Binding the N-terminal strand of a sugar epimerase

A tyrosine on a short strand near the N-terminus sat in the middle of this binding site. The target was a dTDP-4-dehydrorhamnose 3,5-epimerase family protein from Actinomycetota, and its partner was a 64-residue minibinder. All structures and binding changes described here were computed, not measured.

Target sequence: MAGVYVVEPEIHGDQRGLFIETYRREWIPGAREMIQSNRANRQAGALVGLHYHLHQSDYWYVPFGRATAVLHDLREGGPTDGATLSIELNGDDHRGLYIPPGVAHGFAAATDMVITYLVDGYYNPADELGVAWDDPDIAADWGVDDPVLSDRDRANPRRADLPANRRPYWPMRT

Starting binder: MSEKRKRFSIRGVKKVEGGRIIMEFERPKPPDMSDEEFEEKQIRFAREELGGDVEVEIKFIAER

Computed backbone of the complex, before any changes:
């Protein structure tokens, strides 16, 4: 998926444990500075998404447990427009996931888990957008039965029903 | 009836200090394009997106 990057960090281990650099801005081409860090704890079966932003990038890291991350490229006219991607994030391989603006994103907790994420924008309610997690044209494979979602995430519109002023276009850079 | 198209997985890998950065995506090849021309375009795209020295792997995955 264009502009989506998986980070495989170098793991430095000994008998005391391990050390990992989980993120460097210089790894990600054209990345803006990450200005806020968040943490969420989720129980197995929790599903968050699909969310997207017109003006924000995310970097996801799962230090504990396992999650299926799902991405869908909403950027109309782009090289990967309409692609859906699933990737496991877990506390054993420590892979990180960079998500640019216009890529819908969510995760489903395969176990009890912790996710941390960096963002390059402070909370903006006008840019907290969503698309239906169960949109048949997205055809996401979350890997969980009977997921638990917020009322907001259950109510997101399908991609075909997104308002014109909330539709991402390729390229997202101005 | 539309003809089936070859589909390829494209994986660009860049070594960096402290790890590796991977960009991966799937594309159908246009029916009028040779496999060689398609591969060259995908390599160029991956190198432009990641910048610098990039190892690019292209795999056939399906025809549909």
């Amino acid at each position: 998926m264009a502009g989506v990057y998986v980070v495989e960090p170098e793991i430095h281990g000994d008998q005391r444990g391990l050390f990992i650099e989980t993120y460097r801005r210089e790894w990600i081409p054209g990345a803006r500075e990450m200005i806020q860090s968040n943490r969420a704890n989720r129980q197995a079966g929790a599903l968050v998404g699909l969310h997207y932003h017109l003006h924000q990038s995310d970097y996801w890291y799962v230090p504990f447990g396992r999650a299926t991350a799902v991405l869908h490229d909403l950027r109309e006219g782009g090289p990967t427009d309409g692609a859906t991607l699933s990737i496991e994030l877990n506390g054993d391989d420590h892979r990180g996931l960079y998500i640019p603006p216009g890529v819908a994103h969510g995760f489903a907790a395969a176990t009890d888990m912790v996710i941390t994420y960096l963002v390059d924008g402070y909370y903006n309610p006008a840019d907290e957008l969503g698309v239906a997690w169960d949109d048949p044209d997205i055809a996401a494979d979350w890997g969980v039965d009977d997921p638990v979602l917020s009322d907001r995430d259950r109510a997101n519109p399908r991609r075909a029903d997104l308002p014109a002023n909330r539709r991402p276009y390729w390229p997202m850079r101005t | 009836m539309s003809e089936k198209r070859k589909r390829f997985s494209i994986r660009g890998v860049k070594k960096v200090e402290g790890g590796r950065i991977i960009m991966e995506f799937e594309r159908p090849k246009p029916p009028d394009m040779s496999d060689e021309e398609f591969e060259e375009k995908q390599i160029r795209f991956a190198r432009e997106e990641l910048g610098g020295d990039v190892e690019v792997e292209i795999k056939f995955i399906a025809e549909r």

In the starting model, the binder's second strand made backbone hydrogen bonds to target Met1, Val6 and Glu8, while binder Ile21, Met23 and Leu50 gathered around target Tyr5. Each mutant was built on and compared with the reference, meaning the best design up to that point. Residues below belong to the binder unless assigned to the target.

1. One would expect the F8W mutant to bind about as tightly as the reference. Neither phenylalanine nor the larger tryptophan made steady contact with the target from this first-strand position, and the mutation was not kept.

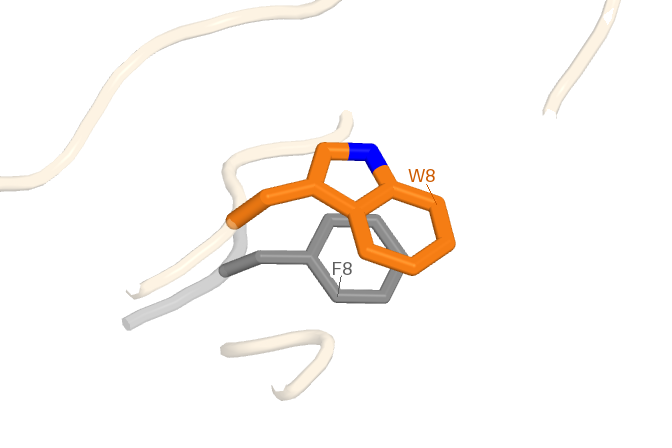
F8W is shown with the old side chain gray and the new one orange; target residues, blue in close-ups, are too distant to appear here. In every panel, a dashed line is a polar contact in that particular model; the text follows the consensus of the predictions, so the two can differ.

2. I21L was predicted to leave binding about where it was. On the second strand, Ile21 lay against target Tyr5, Val7 and Trp27, whereas leucine touched target Tyr5 and Pro29. Glu17 also lost its salt bridge to target Arg24. Either aliphatic shape seemed acceptable, and the reference stood.

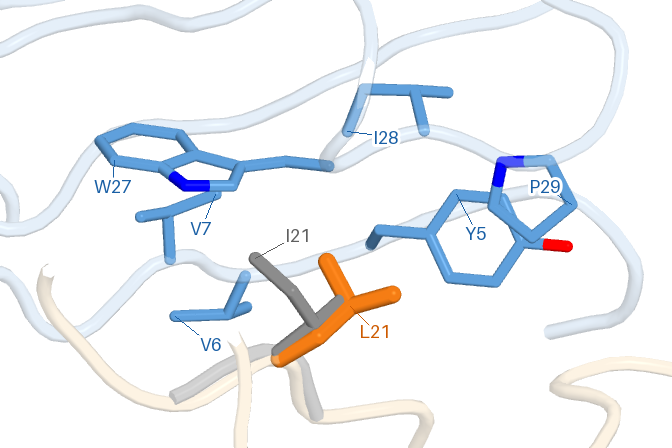
I21L is shown with target Tyr5, Val7, Trp27 and Pro29.

3. With M23I, E24Q and R27L, the modelled binder gripped the target about the same. Along the second strand, Ile23 kept target Tyr5 but lost target Ala2. Gln24 and Leu27 gave up hydrogen bonds to the target backbone, the former settling against target Leu85 and the latter against target Thr80 and Ala83. New packing may have offset the lost bonds. None was carried forward.

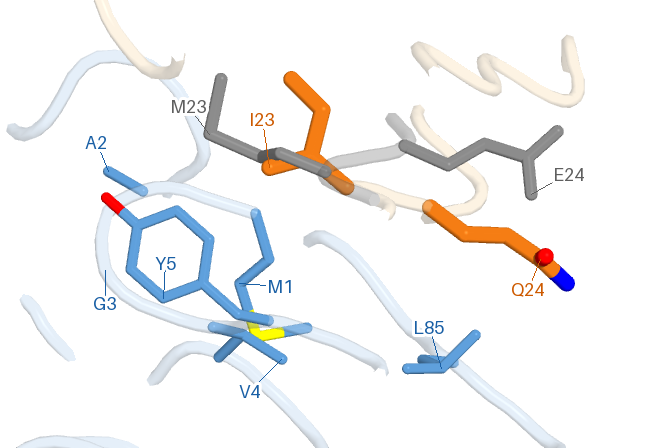
M23I and E24Q are shown with target Met1 through Tyr5 and Leu85.

4. The binder with I22F and L50W was expected to bind far less avidly than the reference. Ile22 had paired its backbone with target Val6 and rested on target Glu8, while Leu50, on the helix, had touched target Tyr5. The mutant could not be placed reliably on the target and was dropped. The bulky rings may have crowded the interface, but neither could be blamed individually.

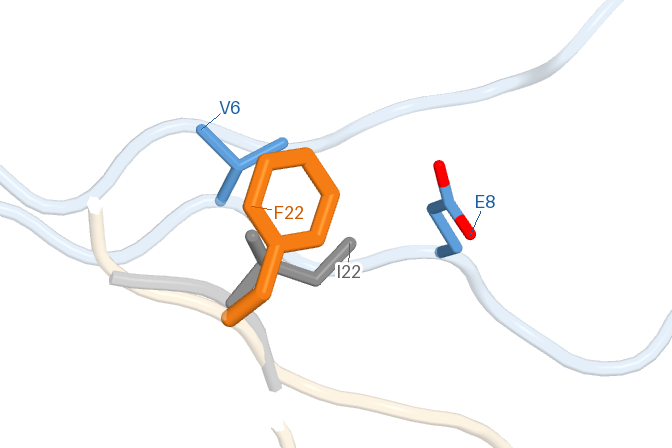
I22F is shown with target Val6 and Glu8.

5. The computed effect of F25Y and E49A on binding was neutral, so neither was kept. Tyrosine preserved the second strand's ring contacts with target Met1 and Thr80. On the helix, position 49 bonded to target Tyr5 through its backbone, which alanine could do as well as glutamate.

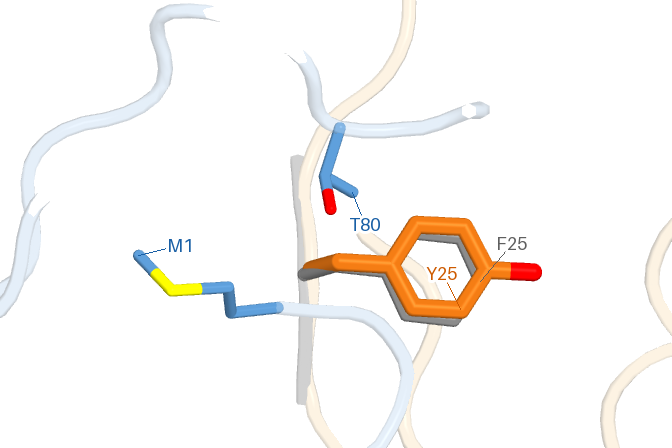
F25Y is shown with target Met1 and Thr80.

6. One would expect the mutant carrying R20K and M23L to hold the target about as tightly as the reference. Lys20 retained the backbone bond to target Glu8 without arginine's salt bridge or packing. Leu23 kept target Tyr5 but lost target Ala2, and Phe25 left target Met1. These contacts appeared dispensable here, and the reference stayed.

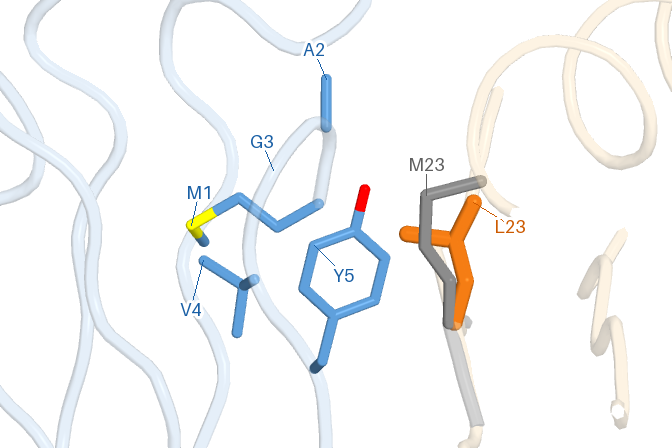
M23L is shown with target Met1 through Tyr5.

7. V16L, E17Q and R20Q together did little to predicted binding and were set aside. Leu16 met target Trp27 as valine had. The glutamines gave up salt bridges to target Arg24 and Glu8, although loop residue Gln17 still touched the former and Gln20 hydrogen-bonded to the latter. Ile21 exchanged target Tyr5 for target Pro29. Neutral polar groups apparently sufficed in place of these charges.

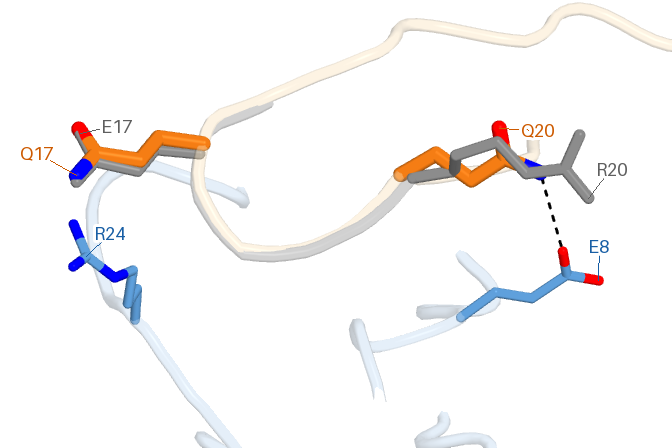
R20Q and E17Q are shown with target Glu8 and Arg24.

8. With E49R and L50E, the binder was predicted to grip the target worse. Arg49 lost the backbone bond to target Tyr5 and only grazed target Ala2. Glu50 still lay against that tyrosine and added a hydrogen bond, but a charge may have suited the ring less well than leucine. The Glu17 salt bridge and the contact between Met23 and target Ala2 also disappeared. The pair was discarded, with the cost of each unresolved.

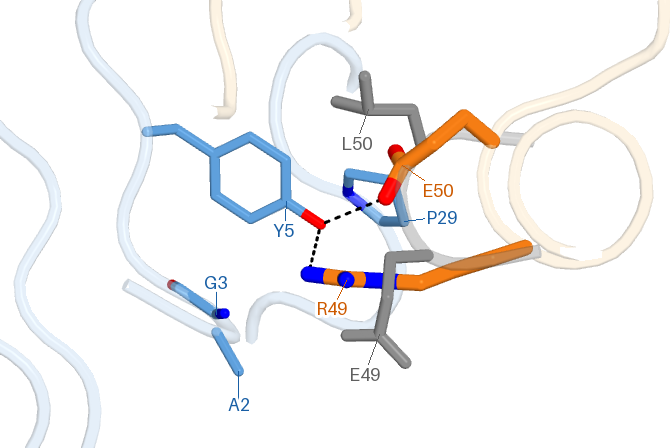
E49R and L50E are shown with target Ala2, Gly3, Tyr5 and Pro29.

9. The binder with M23S, F25L and E49F was expected to bind less avidly than the reference. Ser23 still reached target Tyr5 but lost target Ala2, which Leu25 and Phe49 now touched. Position 49 again lost its backbone bond to target Tyr5. That loss, or the reduced nonpolar surface at 23 and 25, may have been responsible. The starting design remained the reference.

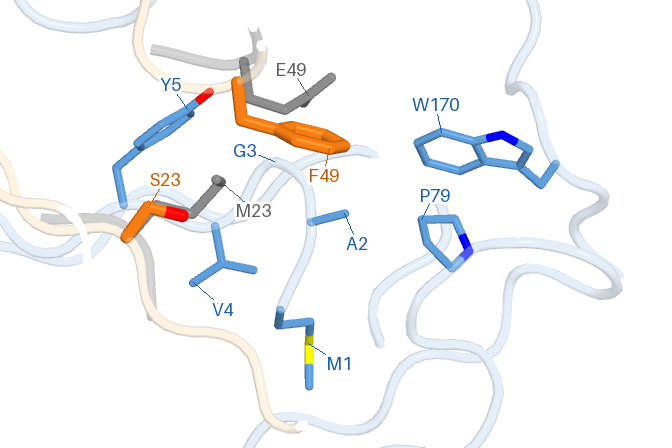
E49F and M23S are shown with target Met1 through Tyr5, Pro79 and Trp170.

10. The computed effect of G19I, M23V and E49Q on binding was positive. On the second strand, Gly19 had scarcely reached the target, whereas isoleucine lay against target Pro9, Glu10 and Trp27. Gln49 hydrogen-bonded to the backbone of target Met1, Gly3 and Val4 and packed against target Ala2 and Tyr5; unlike a carboxylate, its amide can donate hydrogen bonds. Val23 made only glancing contacts, and Val16 and Glu17 let go of target Trp27 and Arg24, respectively. The gains plausibly outweighed these losses, though no mutation was tested alone. All three entered the new reference.

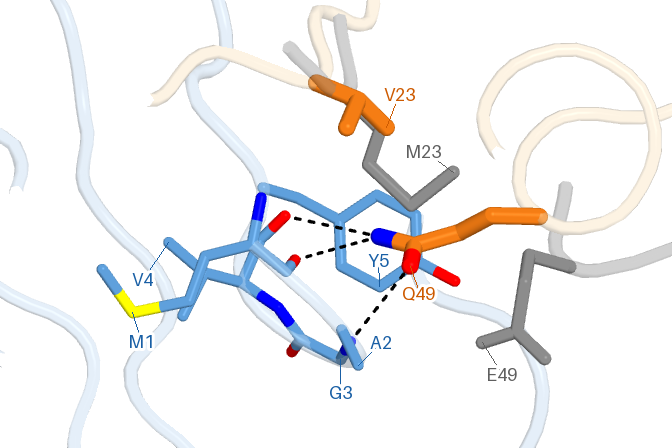
E49Q and M23V are shown with target Met1 through Tyr5.

11. One would expect the R20S mutant to bind more tightly than this reference. Serine kept the backbone bond to target Glu8 while shedding arginine's packing and salt bridge with it, so the contacts did not explain the gain. R20S was carried forward.

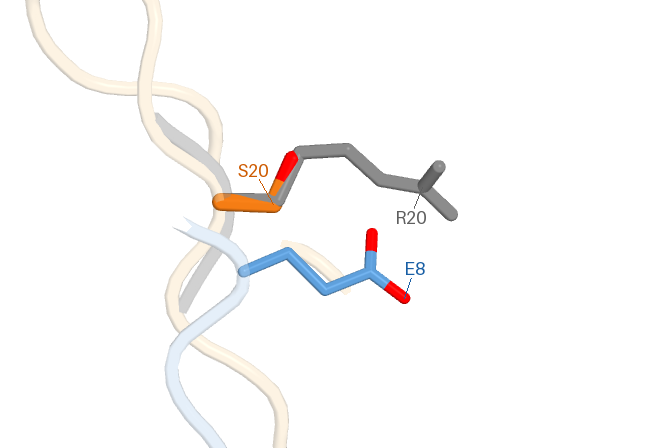
R20S is shown with target Glu8.

12. K14S was predicted to impair binding severely. Lys14, on the first strand, had no steady contact with the target, yet the mutant had no dependable bound arrangement. The contacts offered no explanation, although an effect on the binder's own fold was possible. Lysine stayed.

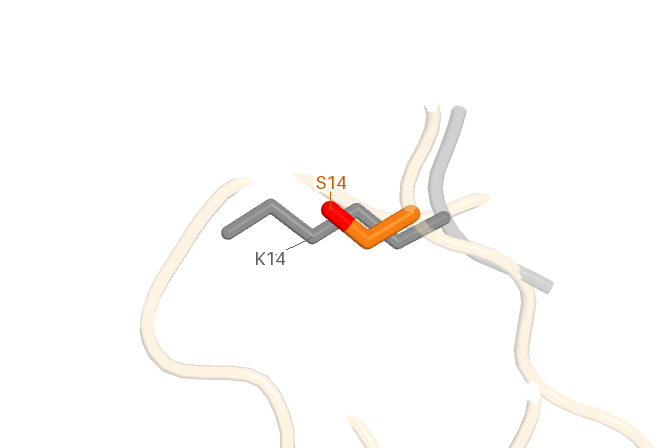
K14S is shown with no target residue near enough to draw.

13. With I21L and E24A, the modelled binder gripped the target better. Leu21 kept target Tyr5 but released target Val7 and Trp27, and Ile19 picked up that valine. Ala24 exchanged packing on target Leu85 for a backbone bond to target Met1. Gly18 gained one to target Glu10, while Arg11 lost its salt bridge to target Glu8. More complete strand pairing was a plausible cause. I21L alone had been neutral, but in a different background, so the credit could not be divided. Both were kept.

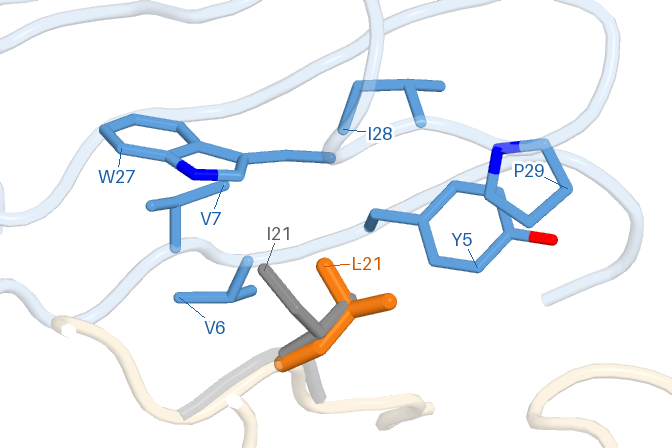
I21L is shown with target Tyr5, Val7, Trp27 and Pro29.

14. The binder with I10V, E17D and D32S was expected to bind about as avidly as the reference. Strand position 10 and loop position 32 had no steady target contact before or after. Position 17 went from brushing target Trp27 to brushing target Glu10. Gly18 lost its backbone bond and Ile19 its contact with target Val7, at no evident cost. None was retained.

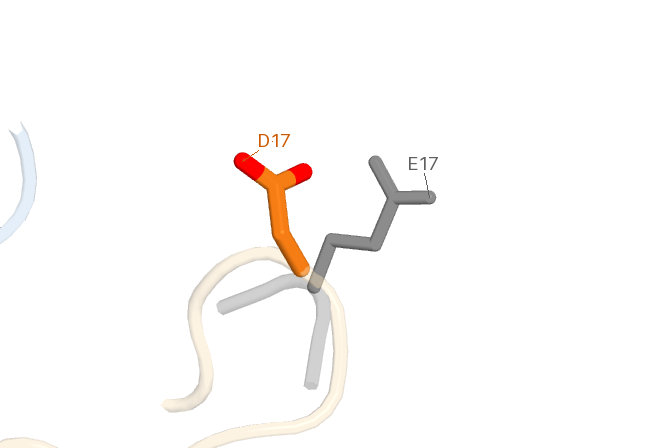
E17D is shown with no target residue near enough to draw.

15. The computed effect of F45L on binding was neutral. From the helix, Phe45 had covered target Met1, Ala2, Pro79 and Thr80, whereas leucine reached only the proline. Val23, Ala24 and Gln49 also lost contacts, with target Tyr5, Met1 and Gly3 respectively. Why these losses cost so little was unclear, and Phe45 remained.

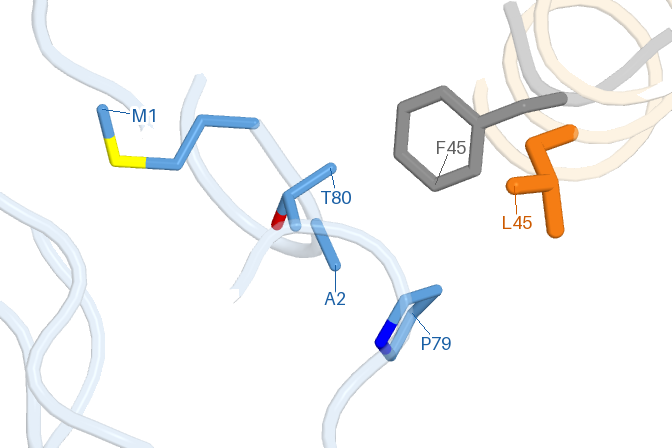
F45L is shown with target Met1, Ala2, Pro79 and Thr80.

16. One would expect the S20R mutant to bind about as tightly as the reference. The backbone bond to target Glu8 persisted, and both Arg20 and Arg11 formed salt bridges with that residue. Serine's earlier advantage thus seemed to depend on its surroundings, but arginine beat it in neither setting. Ser20 stayed.

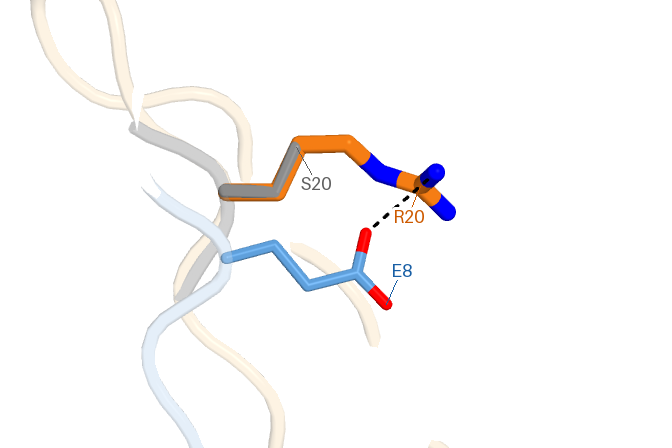
S20R is shown with target Glu8.

The best design overall was mutant 13, which carried G19I, R20S, I21L, M23V, E24A and E49Q. It was predicted to bind far better than the starting design, through a confidently modelled interface.

Final binder: MSEKRKRFSIRGVKKVEGISLIVAFERPKPPDMSDEEFEEKQIRFAREQLGGDVEVEIKFIAER

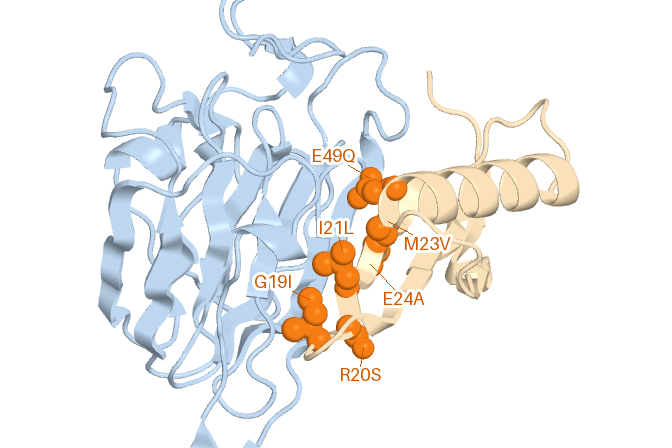
The final complex is shown with the target pale blue, the binder pale orange and the side chains that differ from the start as orange spheres.

The predictions favored a binder that paired backbone to backbone with the target, with positions 18, 20, 22, 24 and 26 bonding to target Glu10, Glu8, Val6, Met1 and Thr84, respectively. Small side chains sufficed at 20 and 24. The intervening positions carried nonpolar groups: isoleucine at 19 against target Val7, Pro9 and Trp27, aliphatic residues at 21 and 23 against target Tyr5, and an aromatic ring at 25 against target Met1 and Thr80. From the helix, the favored design offered glutamine at 49 to the target's N-terminal backbone and leucine at 50 to target Tyr5, while 45 accepted phenylalanine or leucine.

Salt bridges to target Glu8 and Arg24 brought no evident predicted advantage. The models disfavored serine in place of Lys14, large aromatics at 22 and 50 together, and the combinations that put arginine or phenylalanine at 49 and lost its backbone bond to target Tyr5.